# A minibinder for an Anaerococcus cyclodeaminase/cyclohydrolase domain-containing protein

Target sequence: MINMTVGELLHQIKKPTANPGGGAVVIFVANMAINLIRMMDKKIDSLNVSYETLDKISEKLNLLADEDIKRANELISEFKKKRIVDRGFFIRAAEPQIEMVKLSLIALKNFSTILQYGRKETLSDGVIANNMLKDAIMNALPTIKINLSAIDEFYDYEATVSECMSIYNSNIEIIERRK

Starting binder: SNVSPEAQAELKRLRGELKRALRALKKGGTSRTLNEVLEKFQDFGRAAKSNGLDVDAMIKDAFSSDD

The two are predicted to dock like this:
Amino acid sequence: MINMTVGELLHQIKKPTANPGGGAVVIFVANMAINLIRMMDKKIDSLNVSYETLDKISEKLNLLADEDIKRANELISEFKKKRIVDRGFFIRAAEPQIEMVKLSLIALKNFSTILQYGRKETLSDGVIANNMLKDAIMNALPTIKINLSAIDEFYDYEATVSECMSIYNSNIEIIERRK
Amino acid sequence: SNVSPEAQAELKRLRGELKRALRALKKGGTSRTLNEVLEKFQDFGRAAKSNGLDVDAMIKDAFSSDD
Repeated sequence: MINMTVGELLHQIKKPTANPGGGAVVIFVANMAINLIRMMDKKIDSLNVSYETLDKISEKLNLLADEDIKRANELISEFKKKRIVDRGFFIRAAEPQIEMVKLSLIALKNFSTILQYGRKETLSDGVIANNMLKDAIMNALPTIKINLSAIDEFYDYEATVSECMSIYNSNIEIIERRK
Repeated sequence: SNVSPEAQAELKRLRGELKRALRALKKGGTSRTLNEVLEKFQDFGRAAKSNGLDVDAMIKDAFSSDD
């Protein structure tokens, strides 16, 4: 995905025959949010750890978007050639979204420091990024669910939603205080 | 079998839906056809389980049929 032009990516997304699918798109949206909040960048030492953390997460999200496509294709290939598909392929197909959720929750926590101490003139970009990253986390859950529910594998959707909304609402409180 | 007529009709419908989704995936494997297979796989498996049937046996039978 990272080596495409935006036009090429948009064209590929609408194709019924190929990837990326919705899961890979959601990971890309999370990565856009993580980079958009950097509009609030400010040269103060307390923000450097947050910037480093977000940059590392962004690099990992690039790899996960490609892995999501790859593992979906592996599961398709197994369904084409086997009568019973090993449950490991369903788990592998869900793993890129599960990891994206973990990384994005960490990123969403790191947004709090940037929203609090970052450049106030671009707070509106921070508001957009906070909304986008929260939505990306929530939109990862259908892909996790469709793969894991097919094999009755447990995932704690309620705990994930609760943690996501708690961090998101805390960030909203910070935004409101900075107005 | 002790499965109610309503449950038998529903299981037959869901089995048909799963078989159609599998045919579509084999014809053109995409994220859309995969998601449809996964959804129907889950629906059929849950219906079998809720009626006390052997889920693995029911799914194996649905995969084995070429009709």

None of these binders has been made or tested, so every structure and binding effect is a prediction.

## The face of binder helix 2

Is there any binding penalty from L34V, which shortens a binder leucine resting against target A72, L75, I76 and F79?

Result: Yes, a penalty is predicted, and the starting design remains the parent, the best so far on which each variant is built. The variant cannot be placed reliably on the target. Valine probably lacks the reach to fill this hydrophobic patch, and its branching near the backbone suits a helix less well.

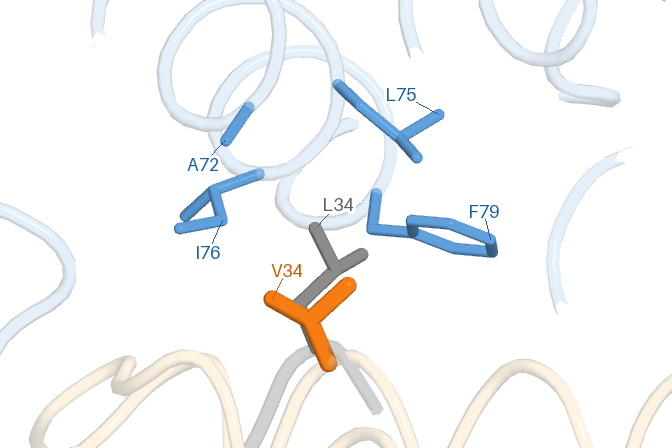
L34V, with the old side chain in gray, the new one in orange, and target A72, L75, I76 and F79 in blue. Throughout, dashed lines are the polar contacts of just the one model drawn; the text follows the consensus of the predictions, so the two can differ.

Binder Q42 lies against target S149. What is the call on Q42R: keep, cut or indifferent?

Result: Keep; predicted binding improves greatly, and this variant becomes the parent. Arginine holds on to target S149 and adds A150, suggesting that its longer side chain covers more of that target helix.

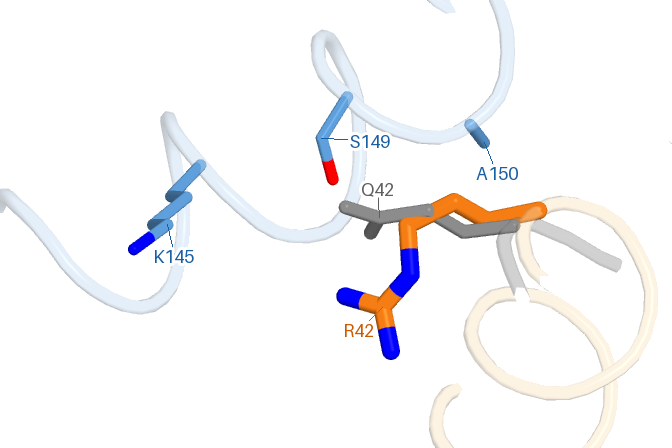
Q42R beside target K145, S149 and A150.

Binder L38 sits among target L75, F79, F90 and I146. Is L38F predicted to bind more poorly than the parent, as a colleague thinks?

Result: Yes, modelled binding is far weaker, and leucine stays. No dependable bound structure emerges, but a rigid ring may be too bulky for the space between these hydrophobic residues.

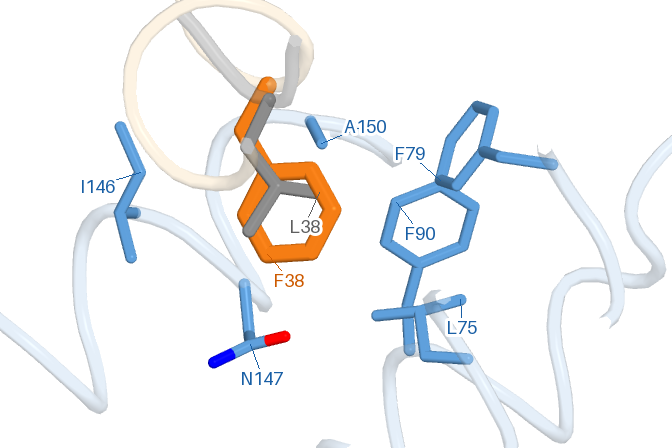
L38F among target L75, F79, F90 and I146.

## Across binder helices 1 and 2

Binder K26, in helix 1, leans on target K80. Does K26I cost any binding?

Result: No, it brings a predicted bonus and joins the parent. Isoleucine touches both target K80 and K82. It likely helps by removing a positive charge near these lysines while offering a nonpolar surface to their carbon chains.

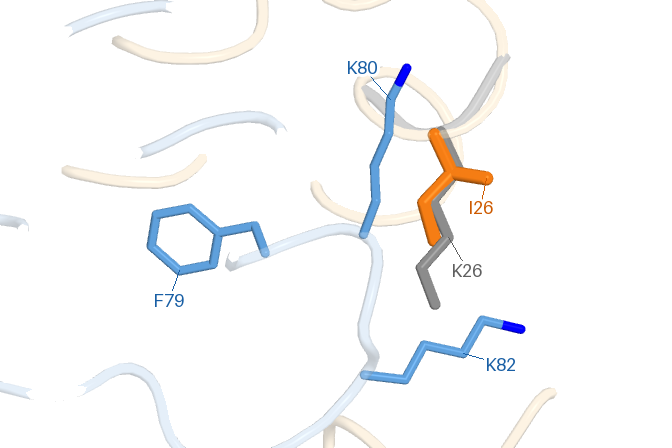
K26I near target F79, K80 and K82.

L38K puts a charge where the binder's leucine meets target L75, F79, F90 and I146. Keep, cut or indifferent?

Result: Cut; computed binding worsens sharply. Lysine retains target I146 and hydrogen-bonds to N147, but abandons L75, F79 and F90. Together with L38F, this suggests that the site needs both leucine's nonpolar character and its shape.

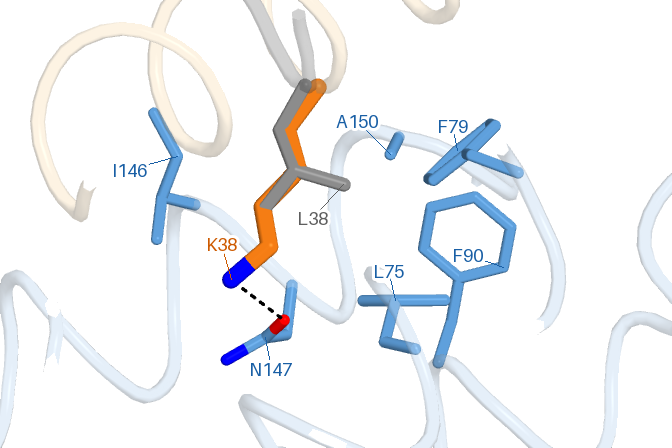
L38K with target L75, F79, F90, I146 and N147.

In the parent, S31 of binder helix 2 only grazes target A18 and G21. Is a colleague right to expect weaker binding from S31L?

Result: Yes, predicted binding falls, so serine stays. Leucine brushes target A18, P20, G21, A72 and I76 without settling against any, while binder L25 loses target K80 and binder I59 loses target I84. The added bulk may nudge the binder out of position.

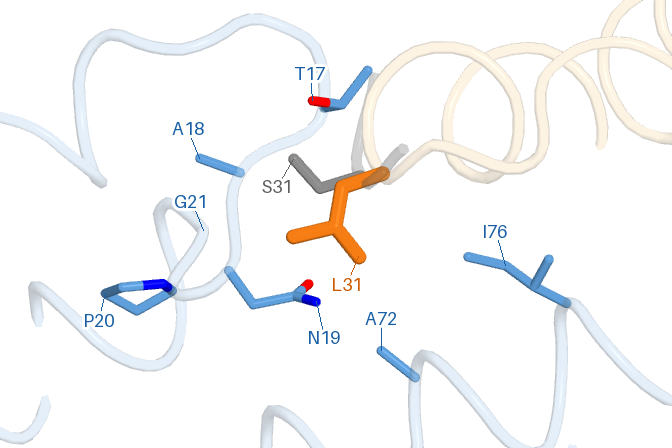
S31L near target A18, P20, G21, A72 and I76.

Any penalty from L25F, at a binder helix 1 leucine that contacts target I76, F79 and K80?

Result: Yes, a large one is predicted, and the replacement is dropped. How this variant sits on the target is uncertain. As at binder position 38, phenylalanine may crowd a space that leucine already fits.

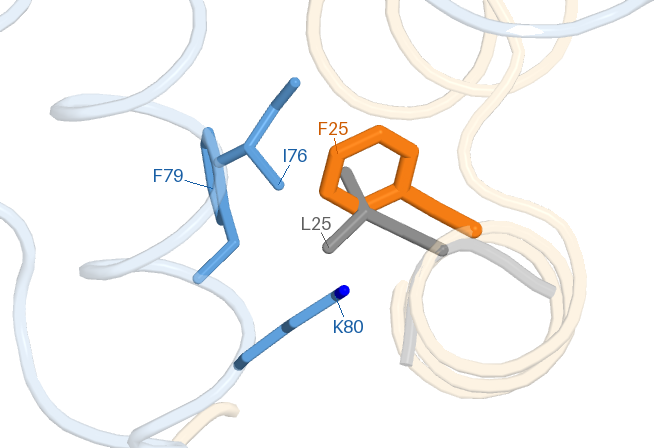
L25F beside target I76, F79 and K80.

Binder F41, in helix 2, rests on target F79, F90 and A150. Should F41Y be kept or cut, or does it make no difference?

Result: Keep it; modelled binding improves, and the parent now carries Y41. Tyrosine meets the same target residues, while binder D56 and F63 gain contact with target I84. The ring preserves the aromatic packing and the hydroxyl may subtly shift the fit, though the contacts show no direct role for it.

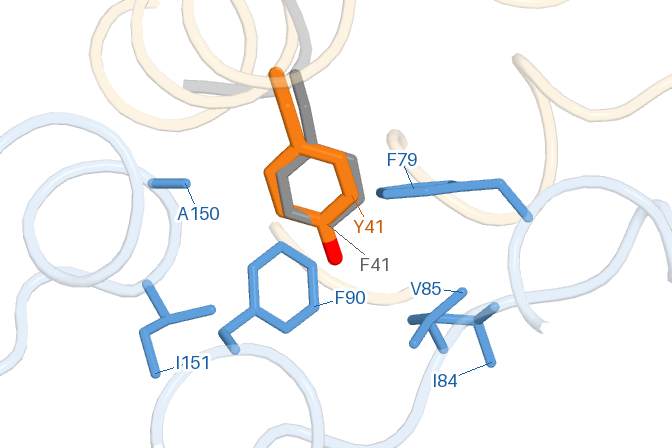
F41Y with target F79, I84, F90 and A150.

## Binder helix 3 and the tail

Binder K60, in helix 3, makes only glancing contact with target I84. Is it true that K60N is expected to bind more poorly than the parent?

Result: No, predicted binding is comparable, and the parent is unchanged. Asparagine lies against target I84 and hydrogen-bonds to its backbone, but binder F63 loses its contact with that residue. Gain and loss may cancel.

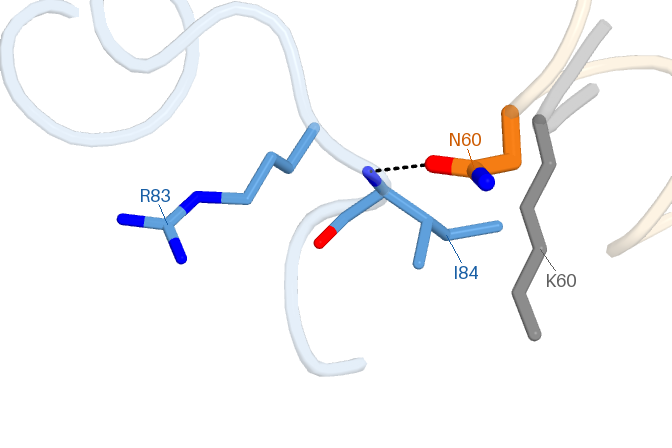
K60N beside target R83 and I84.

Does K60L, which makes the same binder position at the edge of target I84 nonpolar, carry a penalty?

Result: None is predicted, and no bonus either, so lysine stays. Leucine settles against target R83 and I84, and again binder F63 loses target I84. Both replacements seem to trade one contact with this loop for another.

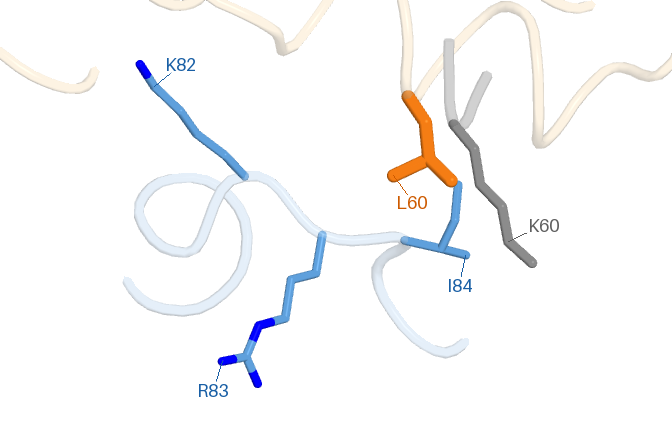
K60L near target K82, R83 and I84.

Binder D66, in the tail, has no lasting contact with the target. What is the call on D66V?

Result: Keep; computed binding improves, and this variant becomes the parent. The backbone of V66 hydrogen-bonds to target K82, although binder F63 lets go of target I84. Since the new bond uses the backbone, valine may act indirectly, by favoring a tail shape that presents it.

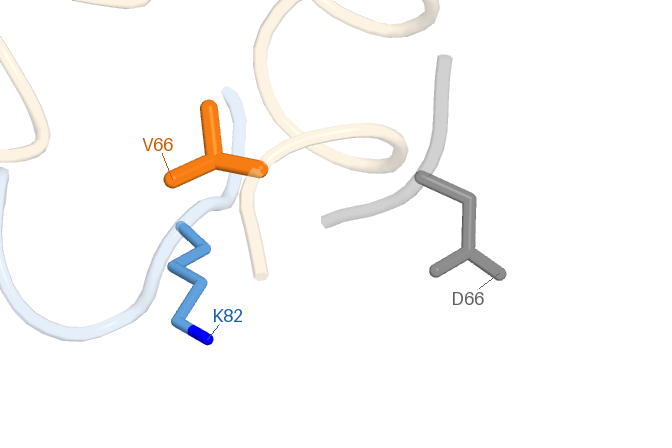
D66V near target K82, with the old binder laid onto the new pose.

Binder I59, in helix 3, presses against target I84. A colleague expects I59S to weaken binding; does the prediction agree?

Result: It does, by a wide margin, and isoleucine stays. Serine scarcely reaches target I84, and binder F63 and V66 lose their contacts with target K82, although F63 regains target I84. The salt bridge to target D152 passes from binder R46 to K49. The hydrophobic bulk of I59 probably holds this whole region in register.

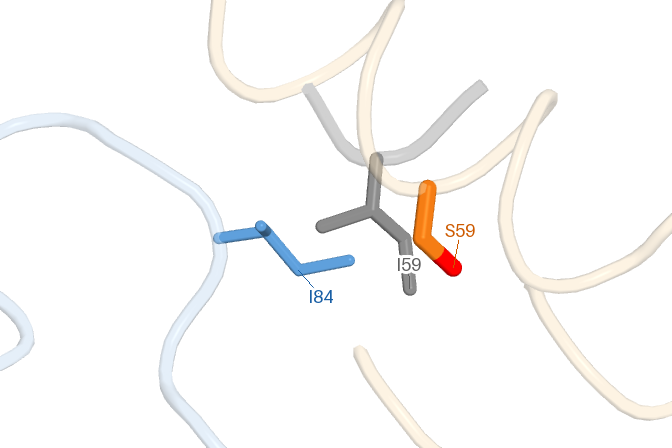
I59S beside target I84.

Any binding penalty from F63L, which removes a ring on binder helix 3 that lies against target F79, K82 and R83?

Result: Neither penalty nor bonus is predicted, and the parent keeps F63. Leucine only skims target K82, R83 and I84, but a backbone-to-backbone hydrogen bond forms between binder S64 and target K82. That bond may make up for the lost packing.

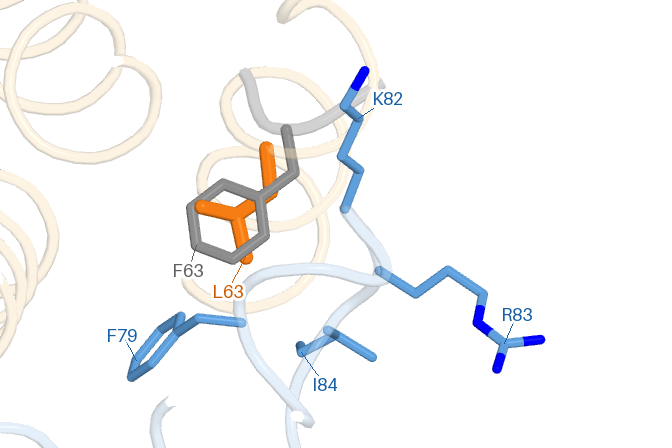
F63L with target F79, K82, R83 and I84.

F63D puts an acid in place of that binder ring, next to target F79, K82 and R83. Keep, cut or indifferent?

Result: Cut; modelled binding is much worse. Aspartate contacts target K82 and hydrogen-bonds to the backbone of R83, but loses F79. Leucine also loses target F79 and is tolerated, so the likelier problem is the cost of partly burying a charge, even beside basic residues.

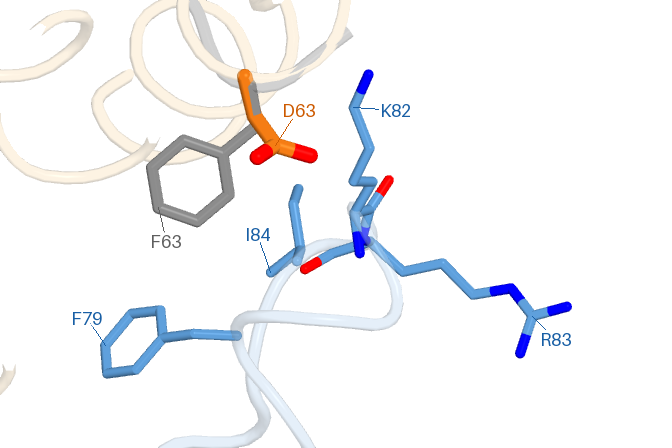
F63D among target F79, K82, R83 and I84.

## The face of binder helix 1

Binder L22 touches target F79. Would a colleague be right to expect L22W to bind more poorly than the parent?

Result: Yes, predicted binding is weaker, and leucine stays. Tryptophan contacts target F79 and K82 and hydrogen-bonds to the F79 backbone. However, binder I26 loses target K80, and binder V66 loses its bond to target K82. The large ring appears to displace more useful contacts than it supplies.

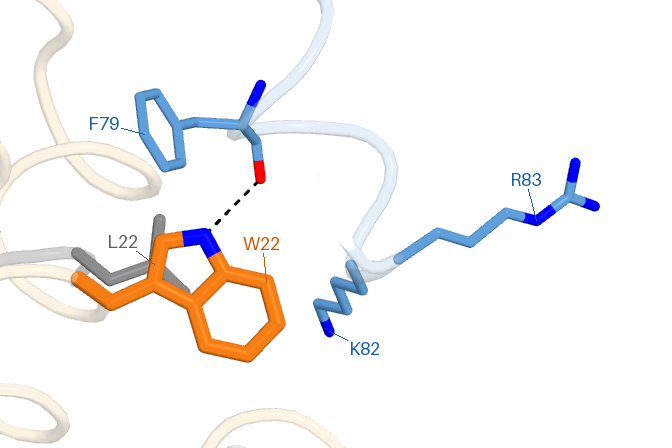
L22W near target F79, K82 and R83.

## The whole interface

The best design carries K26I+F41Y+Q42R+D66V. It is predicted to bind far better than the starting binder, and its interface is modelled with confidence.

Best binder: SNVSPEAQAELKRLRGELKRALRALIKGGTSRTLNEVLEKYRDFGRAAKSNGLDVDAMIKDAFSSVD

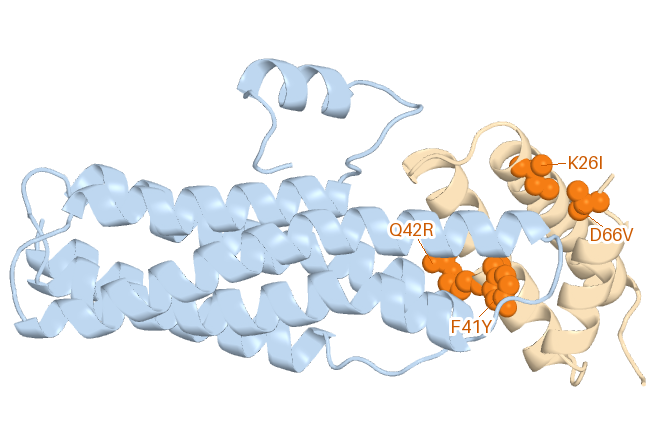
The final complex, with the target in pale blue, the binder in pale orange and the side chains that differ from the start as orange spheres.

What does this target want from a binder?

The predictions favor a closely fitted hydrophobic core around target F79 and its neighbors L75, I76, F90 and I146. Leucine does better than each alternative tried at binder positions 22, 25, 34 and 38. Tyrosine is preferred to phenylalanine at binder position 41, and position 59 favors isoleucine's nonpolar bulk against target I84.

Around that core, they favor a long arginine at binder position 42 against target S149 and A150, a nonpolar isoleucine at 26 beside target K80 and K82, and valine over aspartate at 66. Binder position 60 tolerates lysine, asparagine or leucine, while 63 accepts phenylalanine or leucine.

They argue against large rings at binder positions 22, 25 and 38, extra bulk at 31, smaller side chains at 34 and 59, and charges such as lysine at 38 or aspartate at 63. A new hydrogen bond is not enough to improve predicted binding when it comes at the expense of core hydrophobic contacts.